# Reshaping a helical minibinder against a STAS domain

Our starting design is a 74-residue minibinder with three helices. It rests mainly on its first and third helices against the target, a STAS domain-containing protein from Actinomycetes.

Target sequence: MSEPFPPPQAELCSVRRERQAVRLRGDIDLVNAAEIADRLVAEVEAGAWHLDLSEVDYCGVAGLRALLAACDALRARGGTLRLTCSPSVLRALEICELNRAGLELVAADPAGGEEAGW

Starting design: MSEFEEDREWLSRRLRAMASTPRARRLLPRLERIKARLVRLEPEAEASGDFRAFRRTEREHSRLAVELYRAARQ

Here is the predicted structure of the unmutated complex.
Amino acid sequence: MSEPFPPPQAELCSVRRERQAVRLRGDIDLVNAAEIADRLVAEVEAGAWHLDLSEVDYCGVAGLRALLAACDALRARGGTLRLTCSPSVLRALEICELNRAGLELVAADPAGGEEAGW
Amino acid sequence: MSEFEEDREWLSRRLRAMASTPRARRLLPRLERIKARLVRLEPEAEASGDFRAFRRTEREHSRLAVELYRAARQ
């Protein structure tokens, strides 16, 4: 398949490349996880190394697999994927014990920015 | 066993391992019943293309898993 990546369904999750980061907003579950995985791997192969998941409200097991696919893709290139996690995503990763080598986890500020009261 | 079923079994084992308090352990039977429902719903959703029941049930499972996580930490 050589077509450009279609955007994920707007109802579930938007994906936007912003310099070295990829920002996701919404939900990642079985419905969209394969499309999300393909998009994230392509962005990592194109030079992204940071996933901003601060606006991801739900990430099921299928979504976690998509994040790991991106992690593996960057690891294959010698890098460490940074994840900025909403509280929901962070809990999901902790419950599943997926804070392994190859990931750098950064907790998102509850107000949407980390500098606002530092 | 499908990849979906393997993932649900893996998560179930994780939830059991983290259920270190009586309050957390009491949530396990409900989580197992919801998991069984997810396992039945997934192939039906794939065949019909209608994921509404599956998505609601998955969110229900997630909310209860968070309750277990919190109960295990308190």

All structures and binding effects here are computed, not measured, and may be mistaken.

On binder helix 1, E3 and D7 form salt bridges with target R65, while W10, R14 and M18 cover the region of target I95, C96 and E97. On helix 3, F51 and F54 meet a hydrophobic target loop at L30 and V31, and R55 and R59 face the target's acidic D27 and D29. Farther along, binder Y69 lies against target I95 and hydrogen-bonds to target E94.

Each variant is made from the running best and compared with it, beginning with this design.

## 1. F4W+L15E+R59L

We start with three swaps together. In helix 1, F4 rests on target L30 and L15 grazes target I95. In helix 3, R59 bridges to target D27 and D29 and leans on target Y58.

Predicted affinity falls sharply, and the variant has no reliable placement on the target. Leucine cannot make the arginine's salt bridges, which is one plausible cause, but we cannot separate the three swaps.

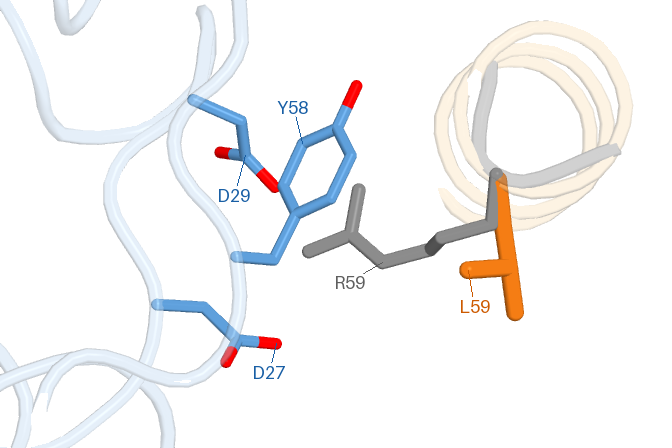
R59L is laid onto the earlier design's pose beside target D27, D29 and Y58, with the old side chain gray, the new one orange and target residues blue. These views use one predicted model apiece and draw its polar contacts as dashes; a bond that most other predictions lack is treated as absent in the text.

## 2. R70W

Near the end of helix 3, binder R70 sits close to another positive charge, target R91. Tryptophan puts a large neutral ring there.

The predicted effect is strongly negative, with no convincing bound arrangement. Any relief from repulsion seems to be outweighed, perhaps because the ring is hard to accommodate.

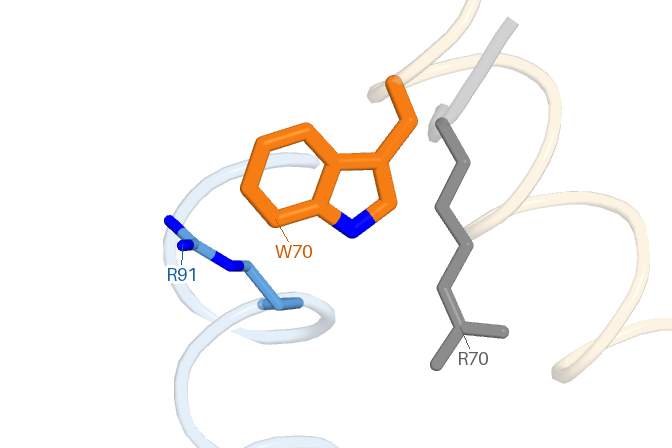
R70W is shown beside target R91.

## 3. F51W

Here we enlarge the helix 3 ring that rests on target V31.

Predicted affinity falls. W51 reaches both target L30 and V31, but binder E42 loses its packing on L30, and binder E3 its packing on target R65. The larger ring may win local contact by disturbing the fit elsewhere.

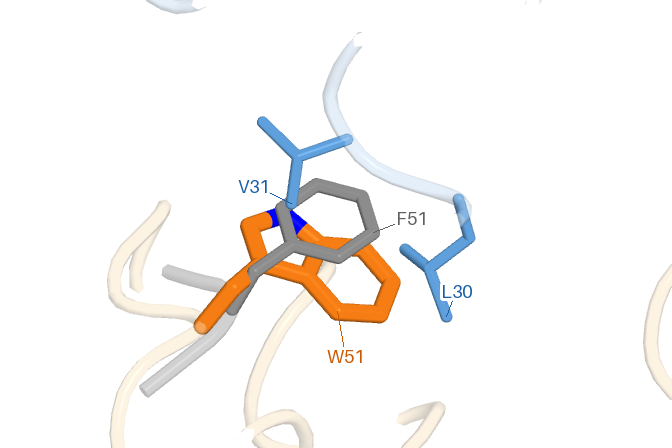
F51W appears with target L30 and V31.

## 4. W10A

Binder W10, in helix 1, lies against target C96. Alanine cuts it back to a methyl group.

We see a large drop in predicted affinity, and the binder's placement becomes uncertain. Lost packing may contribute in this setting, though one substitution cannot show that the position needs tryptophan.

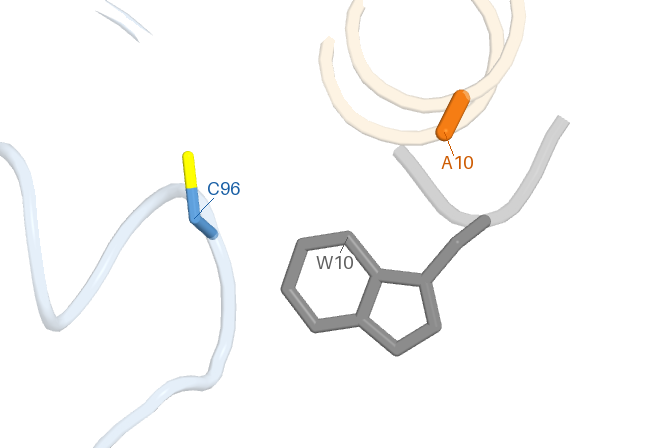
W10A is drawn next to target C96.

## 5. A65V

Binder A65 only brushes target I95 from helix 3, and valine adds some hydrophobic bulk.

The predicted effect is heavily negative, and no dependable complex emerges. Valine branches close to the backbone and suits helices less well than alanine, so crowding or helix strain could be responsible.

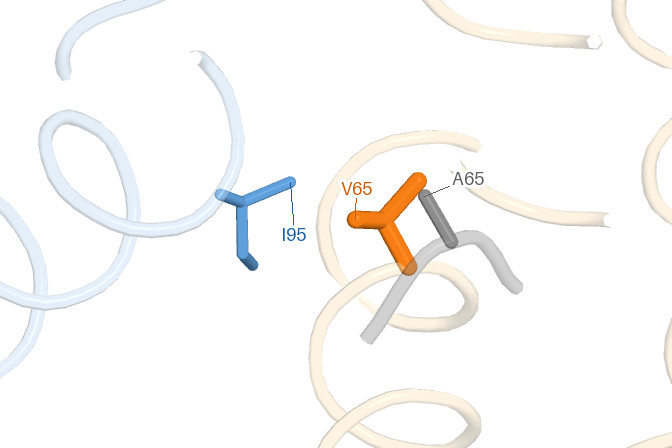
A65V is shown with target I95.

## 6. E46R

Now we reverse a charge in helix 2, where E46 makes only glancing contact with target L30.

Predicted affinity rises, and E46R enters the running best. The arginine has no stable target partner here, and binder R14 stops packing on target I95, so the contacts do not explain the gain. A more positive surface may suit the target's acidic loop from a distance.

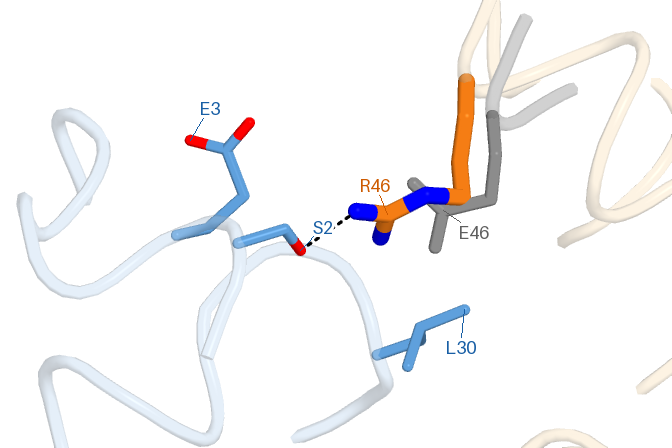
E46R appears with the target's S2, E3 and L30.

## 7. R8M

Binder R8, in helix 1, has no lasting contact with the target. Methionine offers a flexible, nonpolar chain in its place.

The predicted effect is positive, so the running best becomes R8M+E46R. M8 lightly touches target V61, binder F4 gains packing on target L30 and V61, and binder R46 now reaches L30. Binder D7 loses packing on target R65 but keeps the salt bridge. Methionine probably helps this end of the helix settle onto the hydrophobic patch.

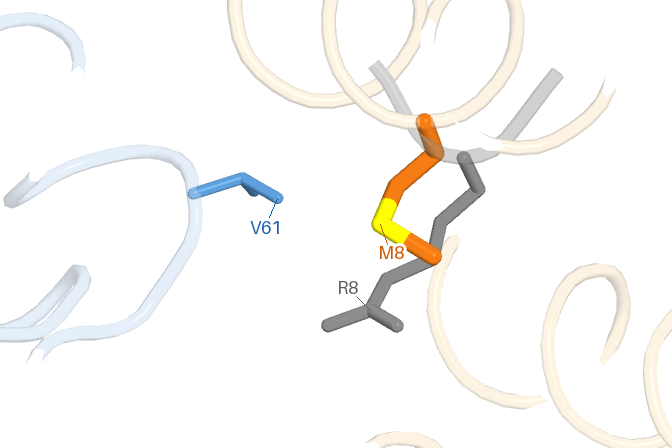
R8M is drawn beside target V61.

## 8. R14I

From helix 1, R14 hydrogen-bonds to the backbone of target I95, lies along target C96 and E97, and forms a salt bridge with E97. Isoleucine is shorter and has no polar group.

Predicted affinity is essentially unchanged, and the swap is not kept. I14 still covers C96 and E97 without either polar bond, suggesting that packing is much of what this position contributes.

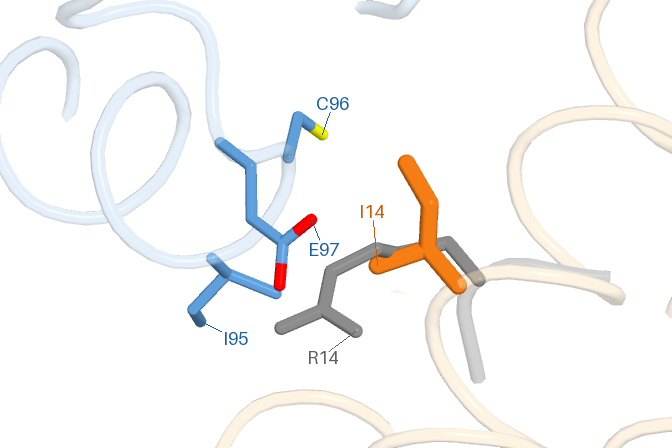
R14I is shown with target I95, C96 and E97.

## 9. Y69F

This swap removes the hydroxyl from Y69, whose ring sits on target I95 near the end of helix 3.

The predicted effect is negative. The ring stays on I95, but other contacts along the helix disappear: binder S62 with target Y58, binder R63 with target G117, and binder V66 with I95. The hydroxyl may help position the helix. Its bond to target E94 in the starting design is not seen in the running best, however, so that explanation is tentative.

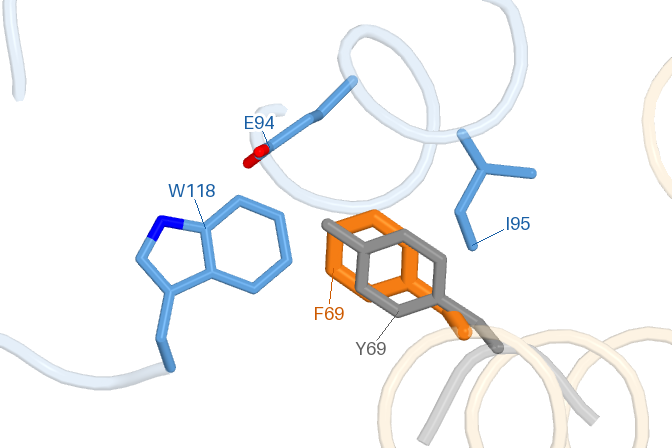
Y69F appears among target E94, I95 and W118.

## 10. D7T+S48T+R59A

Each helix receives a swap. Binder D7 touches target V61 and pairs with target R65, binder S48 skims target F5, and binder R59 engages target D27, D29 and Y58.

Predicted affinity falls steeply. T7 contacts V61 and R65, with a hydrogen bond replacing the salt bridge. T48 has no regular partner, and A59 only grazes target Y58 and G117. Losing charge pairs at two sites is a likely cause, although this variant cannot apportion the blame.

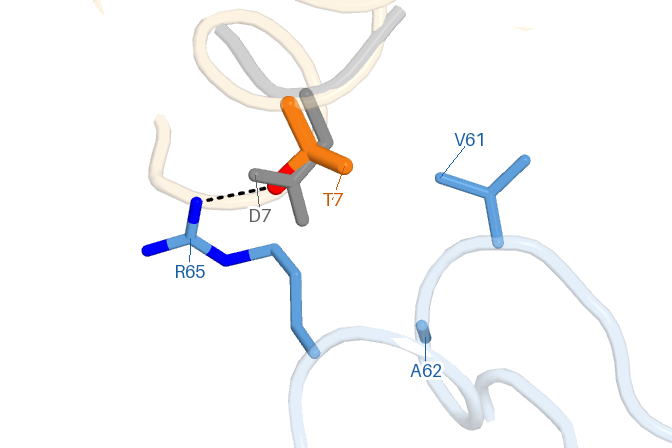
D7T is drawn with target V61, A62 and R65.

## 11. F4Y

Binder F4 lies on target L30 and V61 at the start of helix 1. Tyrosine adds a hydroxyl to its ring.

The predicted effect is roughly neutral, and we keep phenylalanine. Y4 makes the same contacts, while the hydrogen bond to target Y58 passes from binder S62 to binder E58. The shared ring apparently does the packing either way.

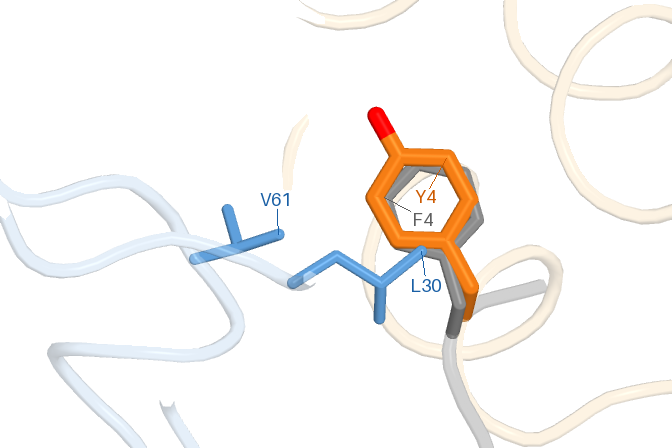
F4Y is shown beside target L30 and V61.

## 12. D7Q

We return to binder D7, with its contact on target V61 and its salt bridge to target R65. Glutamine is longer and still polar, but uncharged.

Predicted affinity falls a long way, leaving no trustworthy bound structure. This suggests that hydrogen-bonding ability is a poor substitute for a negative charge opposite R65.

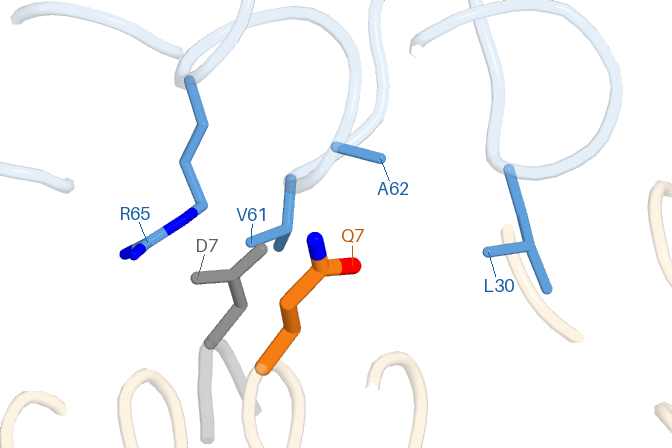
D7Q appears with target L30, V61, A62 and R65.

## 13. R59E

Binder R59 pairs with target D27 and D29 and rests on target Y58. This time it changes alone, to the opposite charge.

The predicted effect is negative. E59 keeps the contact with Y58 but loses both salt bridges, which supports a preference for positive charge here. Binder E58 gains hydrogen bonds to target Y58 and the backbone of target V61, perhaps cushioning the loss.

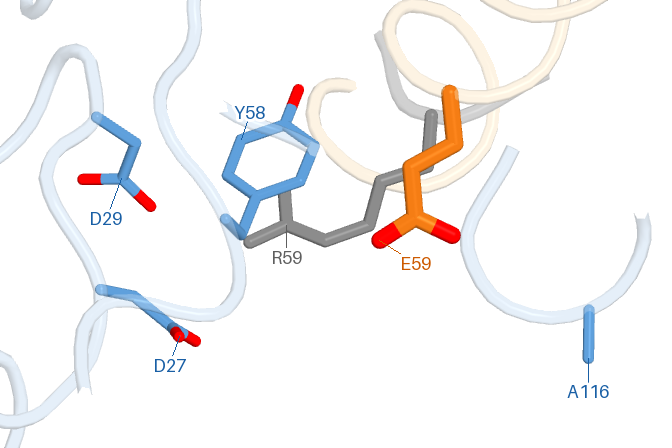
R59E is drawn among target D27, D29, Y58 and A116.

## 14. W10E+R14I+E67R

In helix 1, W10 currently touches target C96 and L98, while R14 engages target I95, C96 and E97. In helix 3, E67 has no consistent target contact.

Predicted affinity rises, and all three swaps join the running best. I14 lies on C96 and E97, but neither E10 nor R67 finds a steady partner. Binder E58 gains a hydrogen bond to the backbone of target V61, while binder F4 leaves V61 and binder S62 loses its bond to target Y58.

These contacts do not clearly explain the gain, and no single swap earns the credit. R14I alone is neutral, and W10A sharply lowers predicted affinity, yet here the tryptophan is dispensable. What position 10 tolerates may depend on both the replacement and its neighbors.

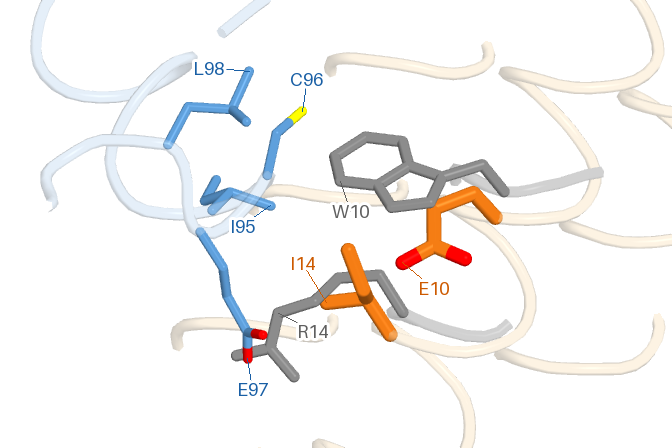
R14I and W10E are shown with target I95, C96, E97 and L98.

## 15. E3D+E58M+Y69P

Binder E3, in helix 1, pairs with target R65. In helix 3, E58 sits near the like-charged target D29, touches target Y58 and bonds to the backbone of target V61. Binder Y69 lies on target E94 and I95, hydrogen-bonding to E94.

The predicted effect is strongly negative, and the binder has no well-defined position. Proline is a natural suspect because it disrupts helices, but shortening the acid at position 3 or losing the hydrogen bond at position 58 could also matter.

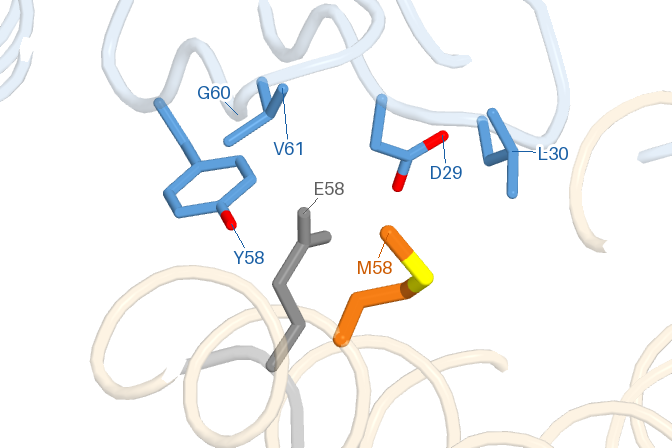
E58M appears with target D29, L30, Y58, G60 and V61.

## 16. D7T

Threonine now replaces binder D7 with no accompanying swaps, at the helix 1 site that touches target V61 and bridges to target R65.

There is a large fall in predicted affinity, and the complex cannot be placed with confidence. Every variant that removes this aspartate fares much worse, which points to its charge pair with R65 as an anchor.

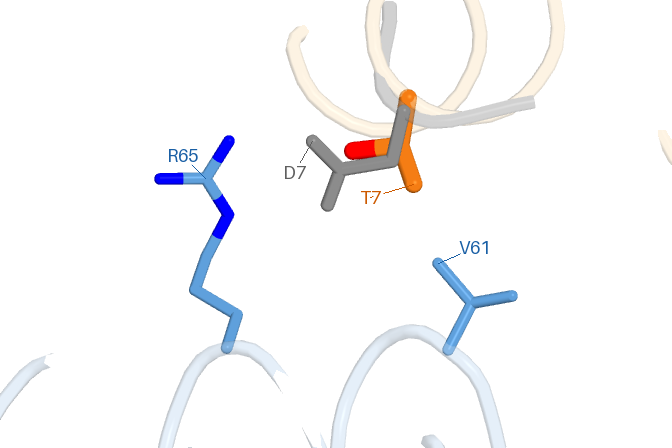
D7T is laid onto the earlier design's pose beside target V61 and R65.

## What this target wants from a binder

The best design overall is R8M+W10E+R14I+E46R+E67R, from variant 14. Its predicted affinity is far above that of the start, and its interface is modelled with confidence.

Final design: MSEFEEDMEELSRILRAMASTPRARRLLPRLERIKARLVRLEPEARASGDFRAFRRTEREHSRLAVRLYRAARQ

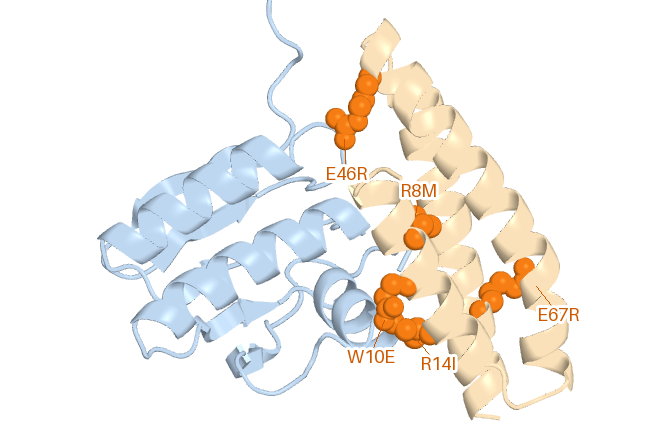
The whole final complex shows the target in pale blue and the binder in pale orange, with side chains that differ from the start as orange spheres.

The predictions favor complementary charge at two sites. Target R65 is met by binder acids at positions 3 and 7, with the clearest evidence for D7. Target D27 and D29 are met by binder arginines at 55 and 59, of which only R59 is tested.

Around those sites, they favor nonpolar packing of the appropriate size. Binder F51 and F54 cover the target's L30 and V31 loop, joined at L30 by binder E42 and R46. Binder M8 rests on target V61, and isoleucine suffices at position 14 against target C96 and E97. Along helix 3, E58 bonds to the target backbone, V66 meets target I95, and tyrosine is preferred to phenylalanine at 69, beside target E94.

The predictions argue against neutralizing binder D7, reversing the charge of R59, or introducing F51W, A65V, R70W or W10A alone. Proline in helix 3 is also suspect, though it is never tested by itself. What they favor is keeping the two charged anchors intact while adjusting the binder positions around them.